The target, an Actinomycetes short-chain dehydrogenase/reductase (SDR): MLFSPRPSLSWIKPVLDTEASDLADALALNVIAAAAAVRAVLPEMRRHRRGSLLFTTGGAAVEPHRDRAASAIAYAAESAYVRMLHDALADQGVHAAQVTVVGPLGPGARHEPDAVAQQLWRLHTERDQSLVVLR

The starting minibinder: KDDDDDDDDDADLYGSVPFTIAIDDDGRPTLFLFISVEDGGDPPFYATDDDDDDEFTFKDVDDDKEIDLSNADTFSYVIEIFRELKSLAAKH

Predicted complex (target, then binder):
């Protein structure tokens, strides 16, 4: 069994070549997965009136590339979901926010893992933004 | 000198692995990493961490299966992010 948590390379194509199944799969990877995580933890956070839900999206969320239609659409949908969570939970002590990472992420890349972790932690502690774009 | 954009783009460069961090009322982070099988749809999985830093036990949302991904290099930067978050949480 092969596990793949990454966007498919077969989604690197223009919107006119993008099939409905590509969109369904991309939405499952980003939006349905986010909703499943929320379902798993939110009841306890609401009961305690305390917690944070932090999501990541890629650069296609803010700069849709012509050859990344499925990912760009899925990231846009995820971003909308997070904004709605943020607004719905604001009076319940639960902070929902996202970090959009533009460019490569990883050791030696533009965005180092420890730098991304620090941004996620800052969102949790300061609770002043629902969206941070790392450029 | 050539700045055209037809260089080979890795999915890692344009599509980061999606993950969710939940931080509970005690400040404890939990990593959620969606894993799908390319040749068959399975339920979403999320990582649960035992007390050992280098081991991750993945459970699906219904808690029916555990999958050991402790040596999975494909998640290395996500694991590094999560380890740093746990370190930050321990300081605070």
């Amino acid at each position: 069994m092969l596990f793949s948590p990454r966007p498919s390379l077969s989604w690197i194509k223009p919107v006119l070549d993008t099939e409905a199944s590509d969109l369904a799969d991309a939405l499952a990877l980003n939006v349905i997965a986010a909703a499943a995580a929320v379902r798993a933890v939110l009841p306890e956070m609401r009961r305690h009136r305390r917690g944070s839900l932090l999501f990541t999206t890629g650069g296609a969320a803010v700069e849709p590339h012509r050859d990344r239609a499925a990912s760009a659409i899925a990231y846009a949908a995820e971003s909308a979901y997070v904004r709605m969570l943020h607004d719905a939970l604001a009076d319940q002590g639960v902070h929902a926010a996202q970090v959009t990472v533009v460019g490569p992420l990883g050791p030696g890349a533009r965005h180092e893992p420890d730098a991304v972790a620090q941004q996620l932690w800052r969102l949790h502690t300061e609770r002043d933004q629902s969206l941070v774009v790392l450029r | 000198k050539d700045d055209d954009d037809d260089d080979d783009d890795d999915a890692d460069l344009y599509g980061s692995v999606p993950f969710t961090i939940a931080i509970d009322d005690d400040g404890r982070p939990t990593l959620f990493l969606f894993i799908s099988v390319e040749d068959g749809g399975d339920p979403p999985f999320y990582a649960t961490d035992d007390d050992d830093d280098d081991e991750f036990t993945f459970k699906d949302v219904d808690d029916d299966k555990e999958i050991d991904l402790s040596n999975a290099d494909t998640f290395s930067y996500v694991i590094e992010i999560f380890r740093e978050l746990k370190s930050l949480a321990a300081k605070h």

The binder's first strand pairs with the target strand running from Ser52 to Thr56. Its second strand and nearby loops cover an alanine-rich target helix around Ala37, while its own helix lies along the target's Pro113 to Trp121. All structures and binding changes here are computed by a model, not measured.

## Variant 1

What happens when the binder has valine in place of Tyr14, tyrosine in place of Val17 and lysine in place of Tyr77?

Prediction: Binding is greatly impaired. The pose shifts, and loop positions 14 and 17 give up the target's Arg68 and Pro5. On the helix, lysine only grazes target Leu105, where the ring had packed. The starting design remains the current lead.

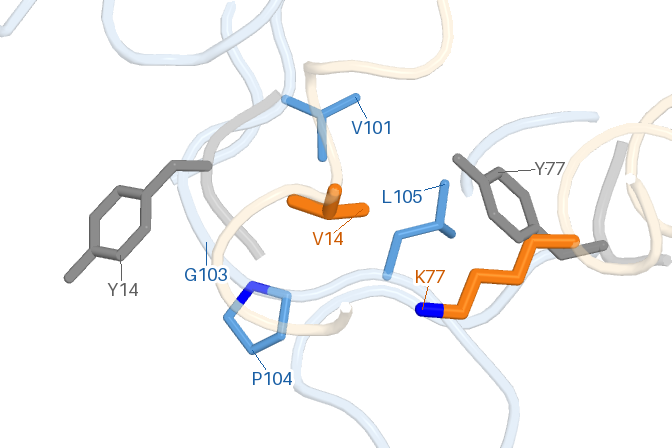
Valine 14 and lysine 77 near target Pro104 and Leu105, with the old binder overlaid on the new pose (old side chains gray, new orange, target blue). In every panel, a dashed line is a polar contact in that particular model; a bond that most other predictions lack is treated as absent in the text.

## Variant 2

How does the binder fare with leucine in place of Thr20, valine in place of Leu33 and serine in place of Glu38?

Prediction: Binding is essentially unchanged, so the lead stays. Strand residue Leu20 adds contacts with target Leu53 and Leu54, but neighboring Phe19 loses a backbone hydrogen bond. Positions 33 and 38 remain peripheral.

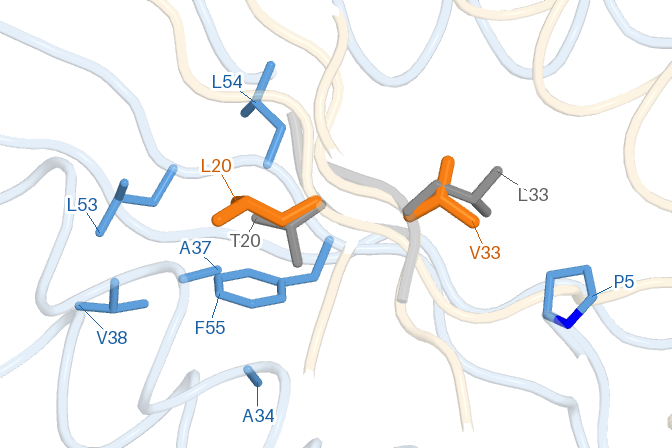
Leucine 20 and valine 33 with target Pro5, Ala37 and Leu53 to Phe55.

## Variant 3

What about leucine in place of Phe19, tyrosine in place of Phe34 and aspartate in place of Glu84?

Prediction: The variant draws level and is not kept. Leu19 preserves the strand's hydrogen bonds to target Thr56 but loses Leu120, while Tyr34 packs as phenylalanine did. The shorter Asp84 leaves target Ala117 and hydrogen-bonds to the backbone of Asp114.

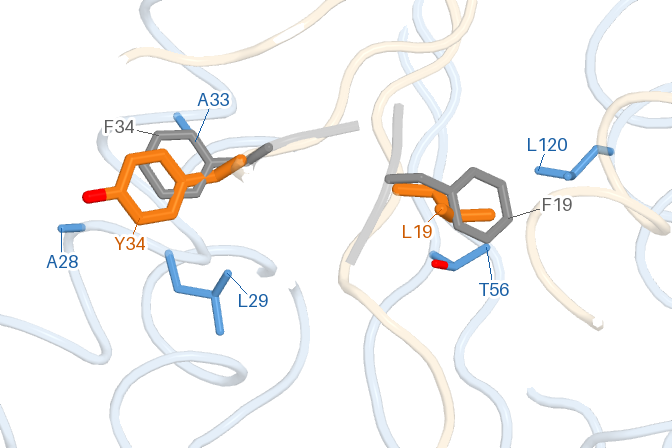
Leucine 19 and tyrosine 34 with target Leu29, Ala33, Thr56 and Leu120.

## Variant 4

What follows from isoleucine in place of both Gly15 and Leu33, leucine in place of Ile35 and arginine in place of Val61?

Prediction: The complex is destabilized. Loop position 35 loosens its hold on target Phe3, and the other three hardly engage the target. Binder Phe19 also loses Leu120 and a backbone bond to Thr56, so the harm may be indirect.

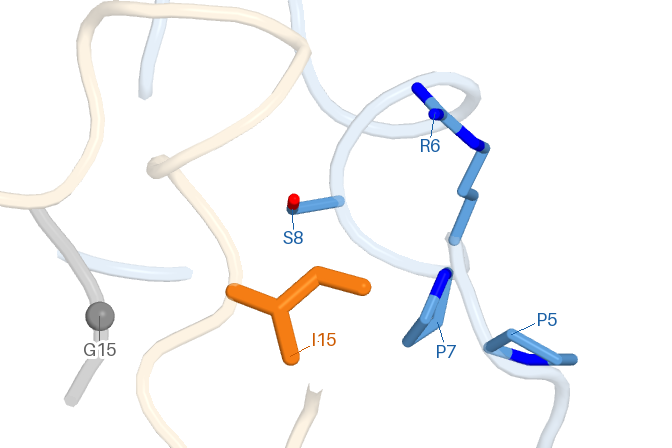
Isoleucine 15 near target Pro5 to Ser8, with the old binder overlaid on the new pose.

## Variant 5

Suppose the binder has asparagine in place of Phe19, threonine in place of Asp25 and tyrosine in place of Phe32?

Prediction: It comes out behind. Asn19 hydrogen-bonds to target Thr56 but forfeits the backbone pairing and nonpolar packing, a plausible cost. Loop residue Thr25 loses the hydrogen bond to target His48, and strand residue Tyr32 loses Ala40.

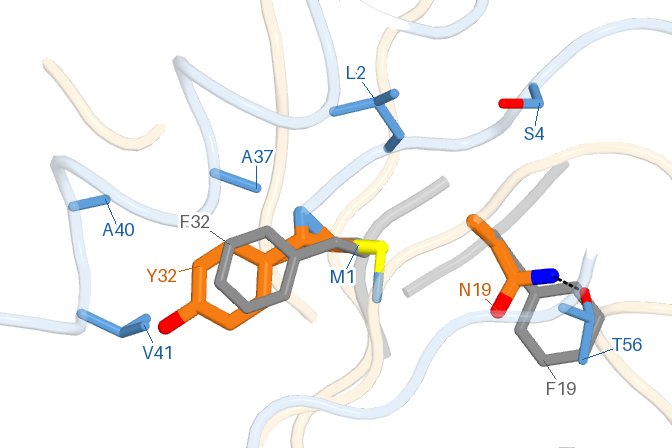
Asparagine 19 and tyrosine 32 with target Ala37, Val41 and Thr56.

## Variant 6

What is the effect of tyrosine in place of Asp9, threonine in place of Leu13 and valine in place of Glu80?

Prediction: Binding is severely impaired, and the model cannot place the binder reliably. Only helix residue Glu80 had a steady contact, with target Pro113, so the contacts explain little.

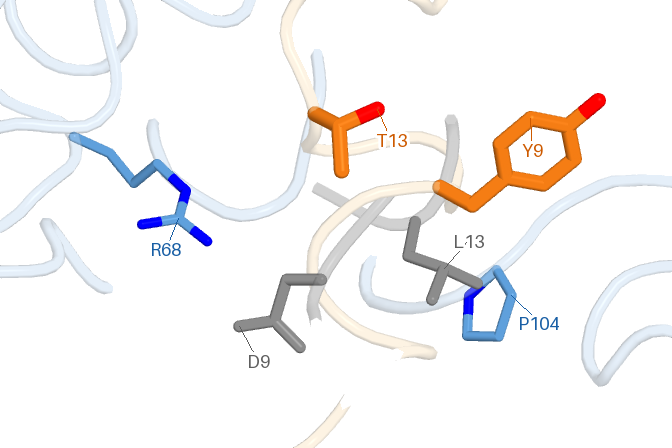
Threonine 13 and tyrosine 9, overlaid on the earlier pose, with target Arg68 and Pro104.

## Variant 7

What happens with alanine in place of Asp25, glutamate in place of Ser36, phenylalanine in place of Tyr77 and arginine in place of Leu88?

Prediction: The complex is stabilized, and this becomes the current lead. Ala25 trades the hydrogen bond to target His48 for a backbone one to Arg50, and Glu36 reaches Leu29. Phe77 adds target Pro107 to its contacts, while Arg88 still lies against Gln118 and Trp121, as its long carbon chain allows. No single change can take the credit.

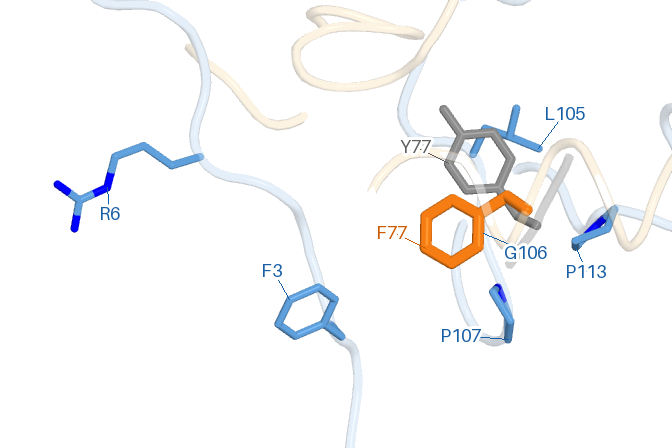
Phenylalanine 77 with target Leu105, Gly106 and Pro107.

## Variant 8

How about tyrosine in place of Phe19, lysine in place of Phe32, glutamine in place of Glu84 and proline in place of Leu85?

Prediction: The variant falls far behind, with no dependable pose. Lysine brings a charge where Phe32 covered the target's nonpolar Ala37 and Val41. Proline may disrupt the helix where Leu85 met target Leu120 and Trp121.

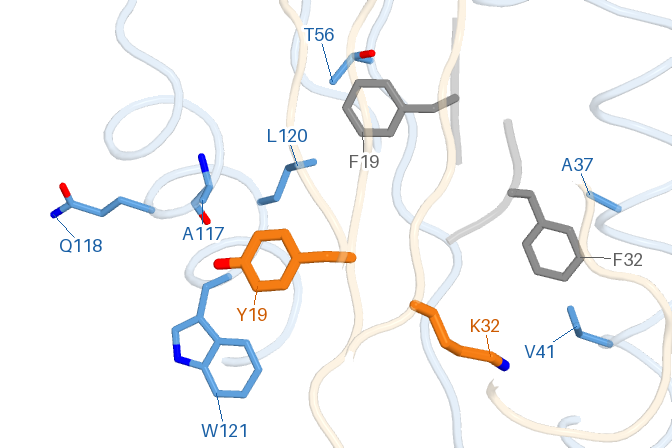
Tyrosine 19 and lysine 32, overlaid on the earlier pose, with target Ala37, Val41, Thr56 and Leu120.

## Variant 9

What comes of glutamate in place of Ile21 and glutamine in place of both Asp73 and Arg88?

Prediction: The complex is strongly destabilized and its arrangement uncertain. Ile21 paired with the backbone of target Leu54, and a charge within that strand may be poorly tolerated. Arg88 had packed against target Trp121, whereas Asp73 made no lasting contact.

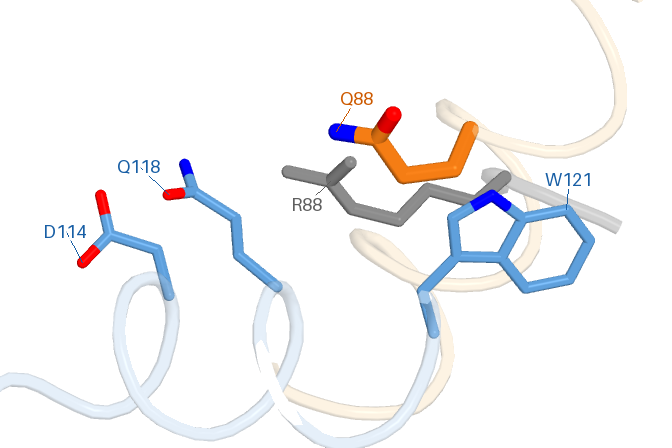
Glutamine 88 with target Asp114, Gln118 and Trp121.

## Variant 10

And with leucine in place of Tyr14, arginine in place of Phe19, asparagine in place of Ala22 and valine in place of Ile81?

Prediction: Binding is heavily impaired, and no clear pose emerges. Polar side chains replace strand residues that rested on target Leu120 and Val41, which could be the cause. The effects of trimming Tyr14 and helix residue Ile81 cannot be separated out.

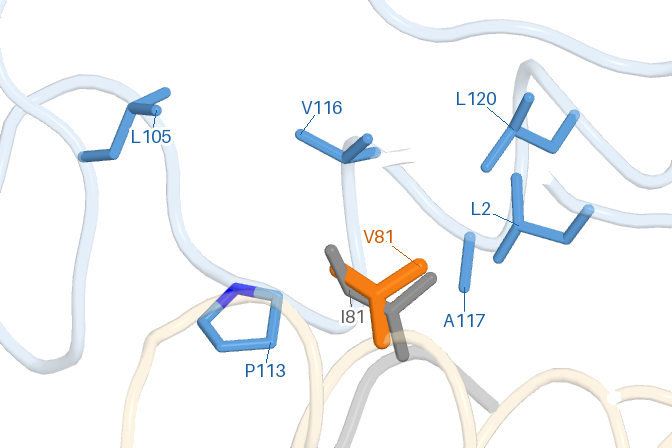
Valine 81 with target Leu105, Pro113, Val116 and Ala117.

## Variant 11

What do serine in place of Pro18, tyrosine in place of Ile81 and arginine in place of Glu84 do?

Prediction: They leave the variant far behind, without a trustworthy pose. Ile81 sat among target Leu105, Pro113, Val116 and Ala117, where a ring may not fit. Glu84 had touched target Asp114 and Ala117, while Pro18 only brushed the surface.

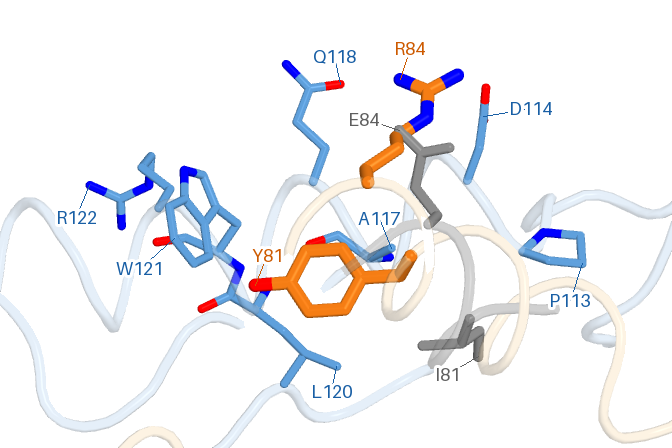
Tyrosine 81 and arginine 84, overlaid on the earlier pose, with target Pro113, Asp114 and Ala117.

## Variant 12

What changes with leucine in place of Ala11, valine in place of Pro43 and phenylalanine in place of Arg88?

Prediction: The complex is greatly destabilized. Phe88 adds target Ala117, but the pose moves, and the binder loop at 43 and 44 loses target Ala33 and Ala37. Proline may have held that loop in shape. Leu11 makes only glancing contact.

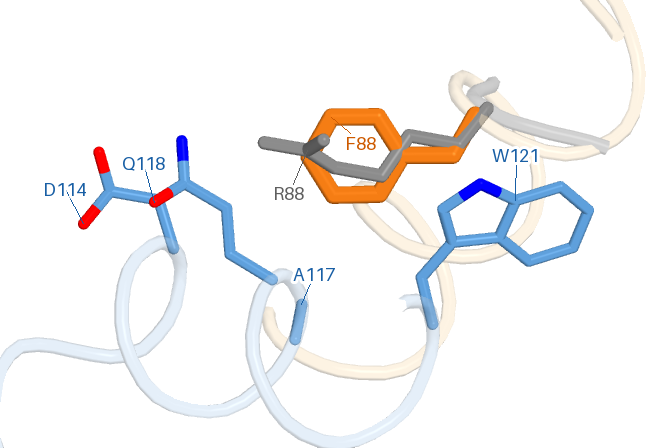
Phenylalanine 88 with target Ala117, Gln118 and Trp121.

## Variant 13

How does the binder do with alanine in place of Val17 and valine in place of both Thr20 and Ile81?

Prediction: It comes out ahead and becomes the current lead. Val20, nonpolar and suited to strands, extends its packing from target Phe55 to Leu53 and Leu54. Val81 gives up target Leu105, while binder Phe77 gains Glu112 and Pro113; position 17 stays off the interface. Valine at 81 was thus probably not the main trouble in variant 10.

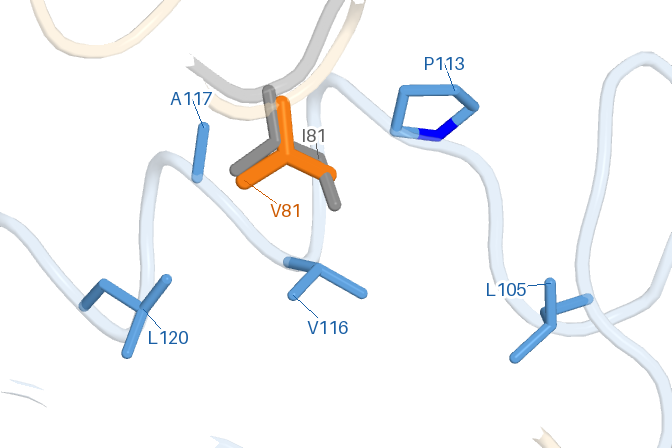
Valine 81 with target Pro113, Val116 and Ala117.

## Variant 14

What about threonine in place of Asp24, aspartate in place of Ala25, isoleucine in place of Pro43 and tryptophan in place of Val81?

Prediction: Binding is sharply impaired, and the pose is unresolved. Tryptophan may crowd the space Val81 filled by target Val116 and Ala117, and the proline against target Ala33 is gone again. Asp25 merely restores the starting residue, and position 24 was marginal.

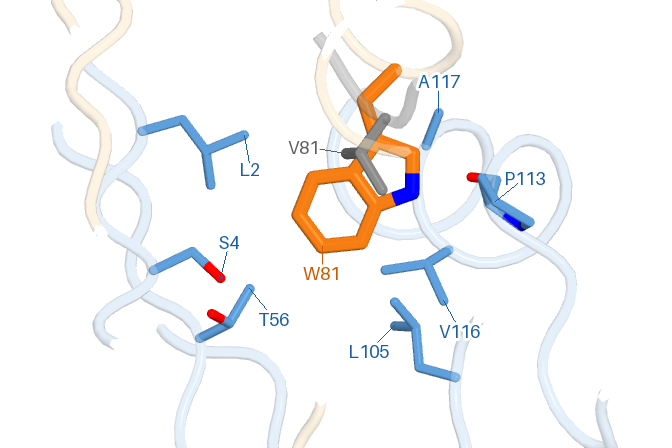
Tryptophan 81 with target Leu105, Pro113, Val116 and Ala117.

## Variant 15

What results from valine in place of both Asp12 and Leu13, and asparagine in place of Phe34?

Prediction: The complex is destabilized. Loop residue Asn34 hydrogen-bonds to the backbone of target Leu29 but loses Ala34, perhaps a poor trade on a nonpolar patch. Val13 lets go of target Arg6 and Pro7, and Val12 adds little.

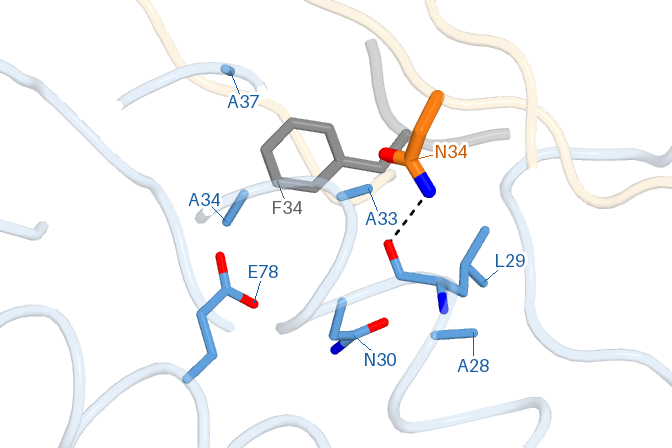
Asparagine 34 with target Leu29, Ala33 and Ala34.

## Variant 16

What happens with serine in place of Pro18, asparagine in place of Phe34 and methionine in place of Asp42?

Prediction: The variant lands far behind, in a shifted pose. Ser18 loosens the loop's contact with target Asn30, and Met42 finds no partner. As in variant 15, Asn34 loses target Ala34 and binder Val20 slips off Leu53 and Leu54, which casts suspicion on the shared asparagine.

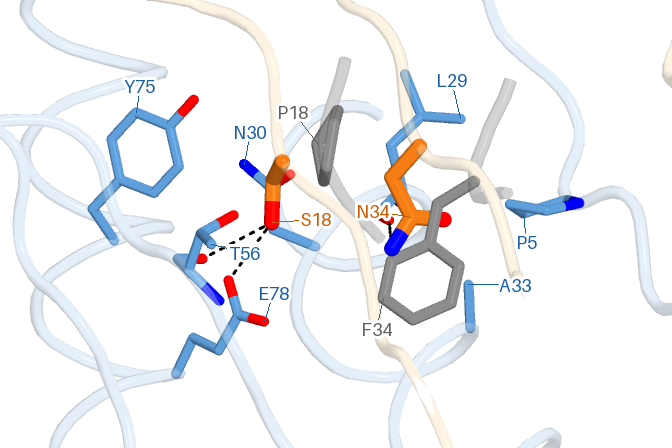
Asparagine 34 and serine 18 with target Leu29, Asn30 and Ala33.

## What the target wants

Variant 13, which also carries the changes of variant 7, is the best overall and is predicted to bind far better than the start: KDDDDDDDDDADLYGSAPFVIAIDADGRPTLFLFIEVEDGGDPPFYATDDDDDDEFTFKDVDDDKEIDLSNADTFSFVIEVFRELKSRAAKH

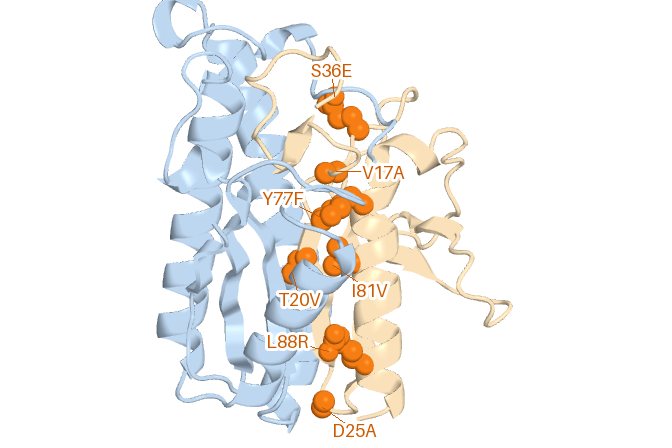
The final complex, with the target pale blue, the binder pale orange and changed side chains as orange spheres.

The predictions favor a nonpolar binder strand from Phe19 to Ile23, with backbone bonds to target Ser52 and Leu54 and with Val20 against Phe55. They also favor rings at binder positions 32 and 34, and prolines at 43 and 44, over the target's alanine-rich helix.

On the binder helix, the favored set is Phe77 by target Leu105, a compact nonpolar residue at 81, and Leu85 and Arg88 against target Trp121. In the final model, Arg88 also forms a salt bridge with target Asp114.

The changes to avoid, each seen only alongside others, are strongly polar side chains at binder positions 19, 21, 22, 32 and 34, large rings at 81, proline at 85, and loss of Pro18 or Pro43.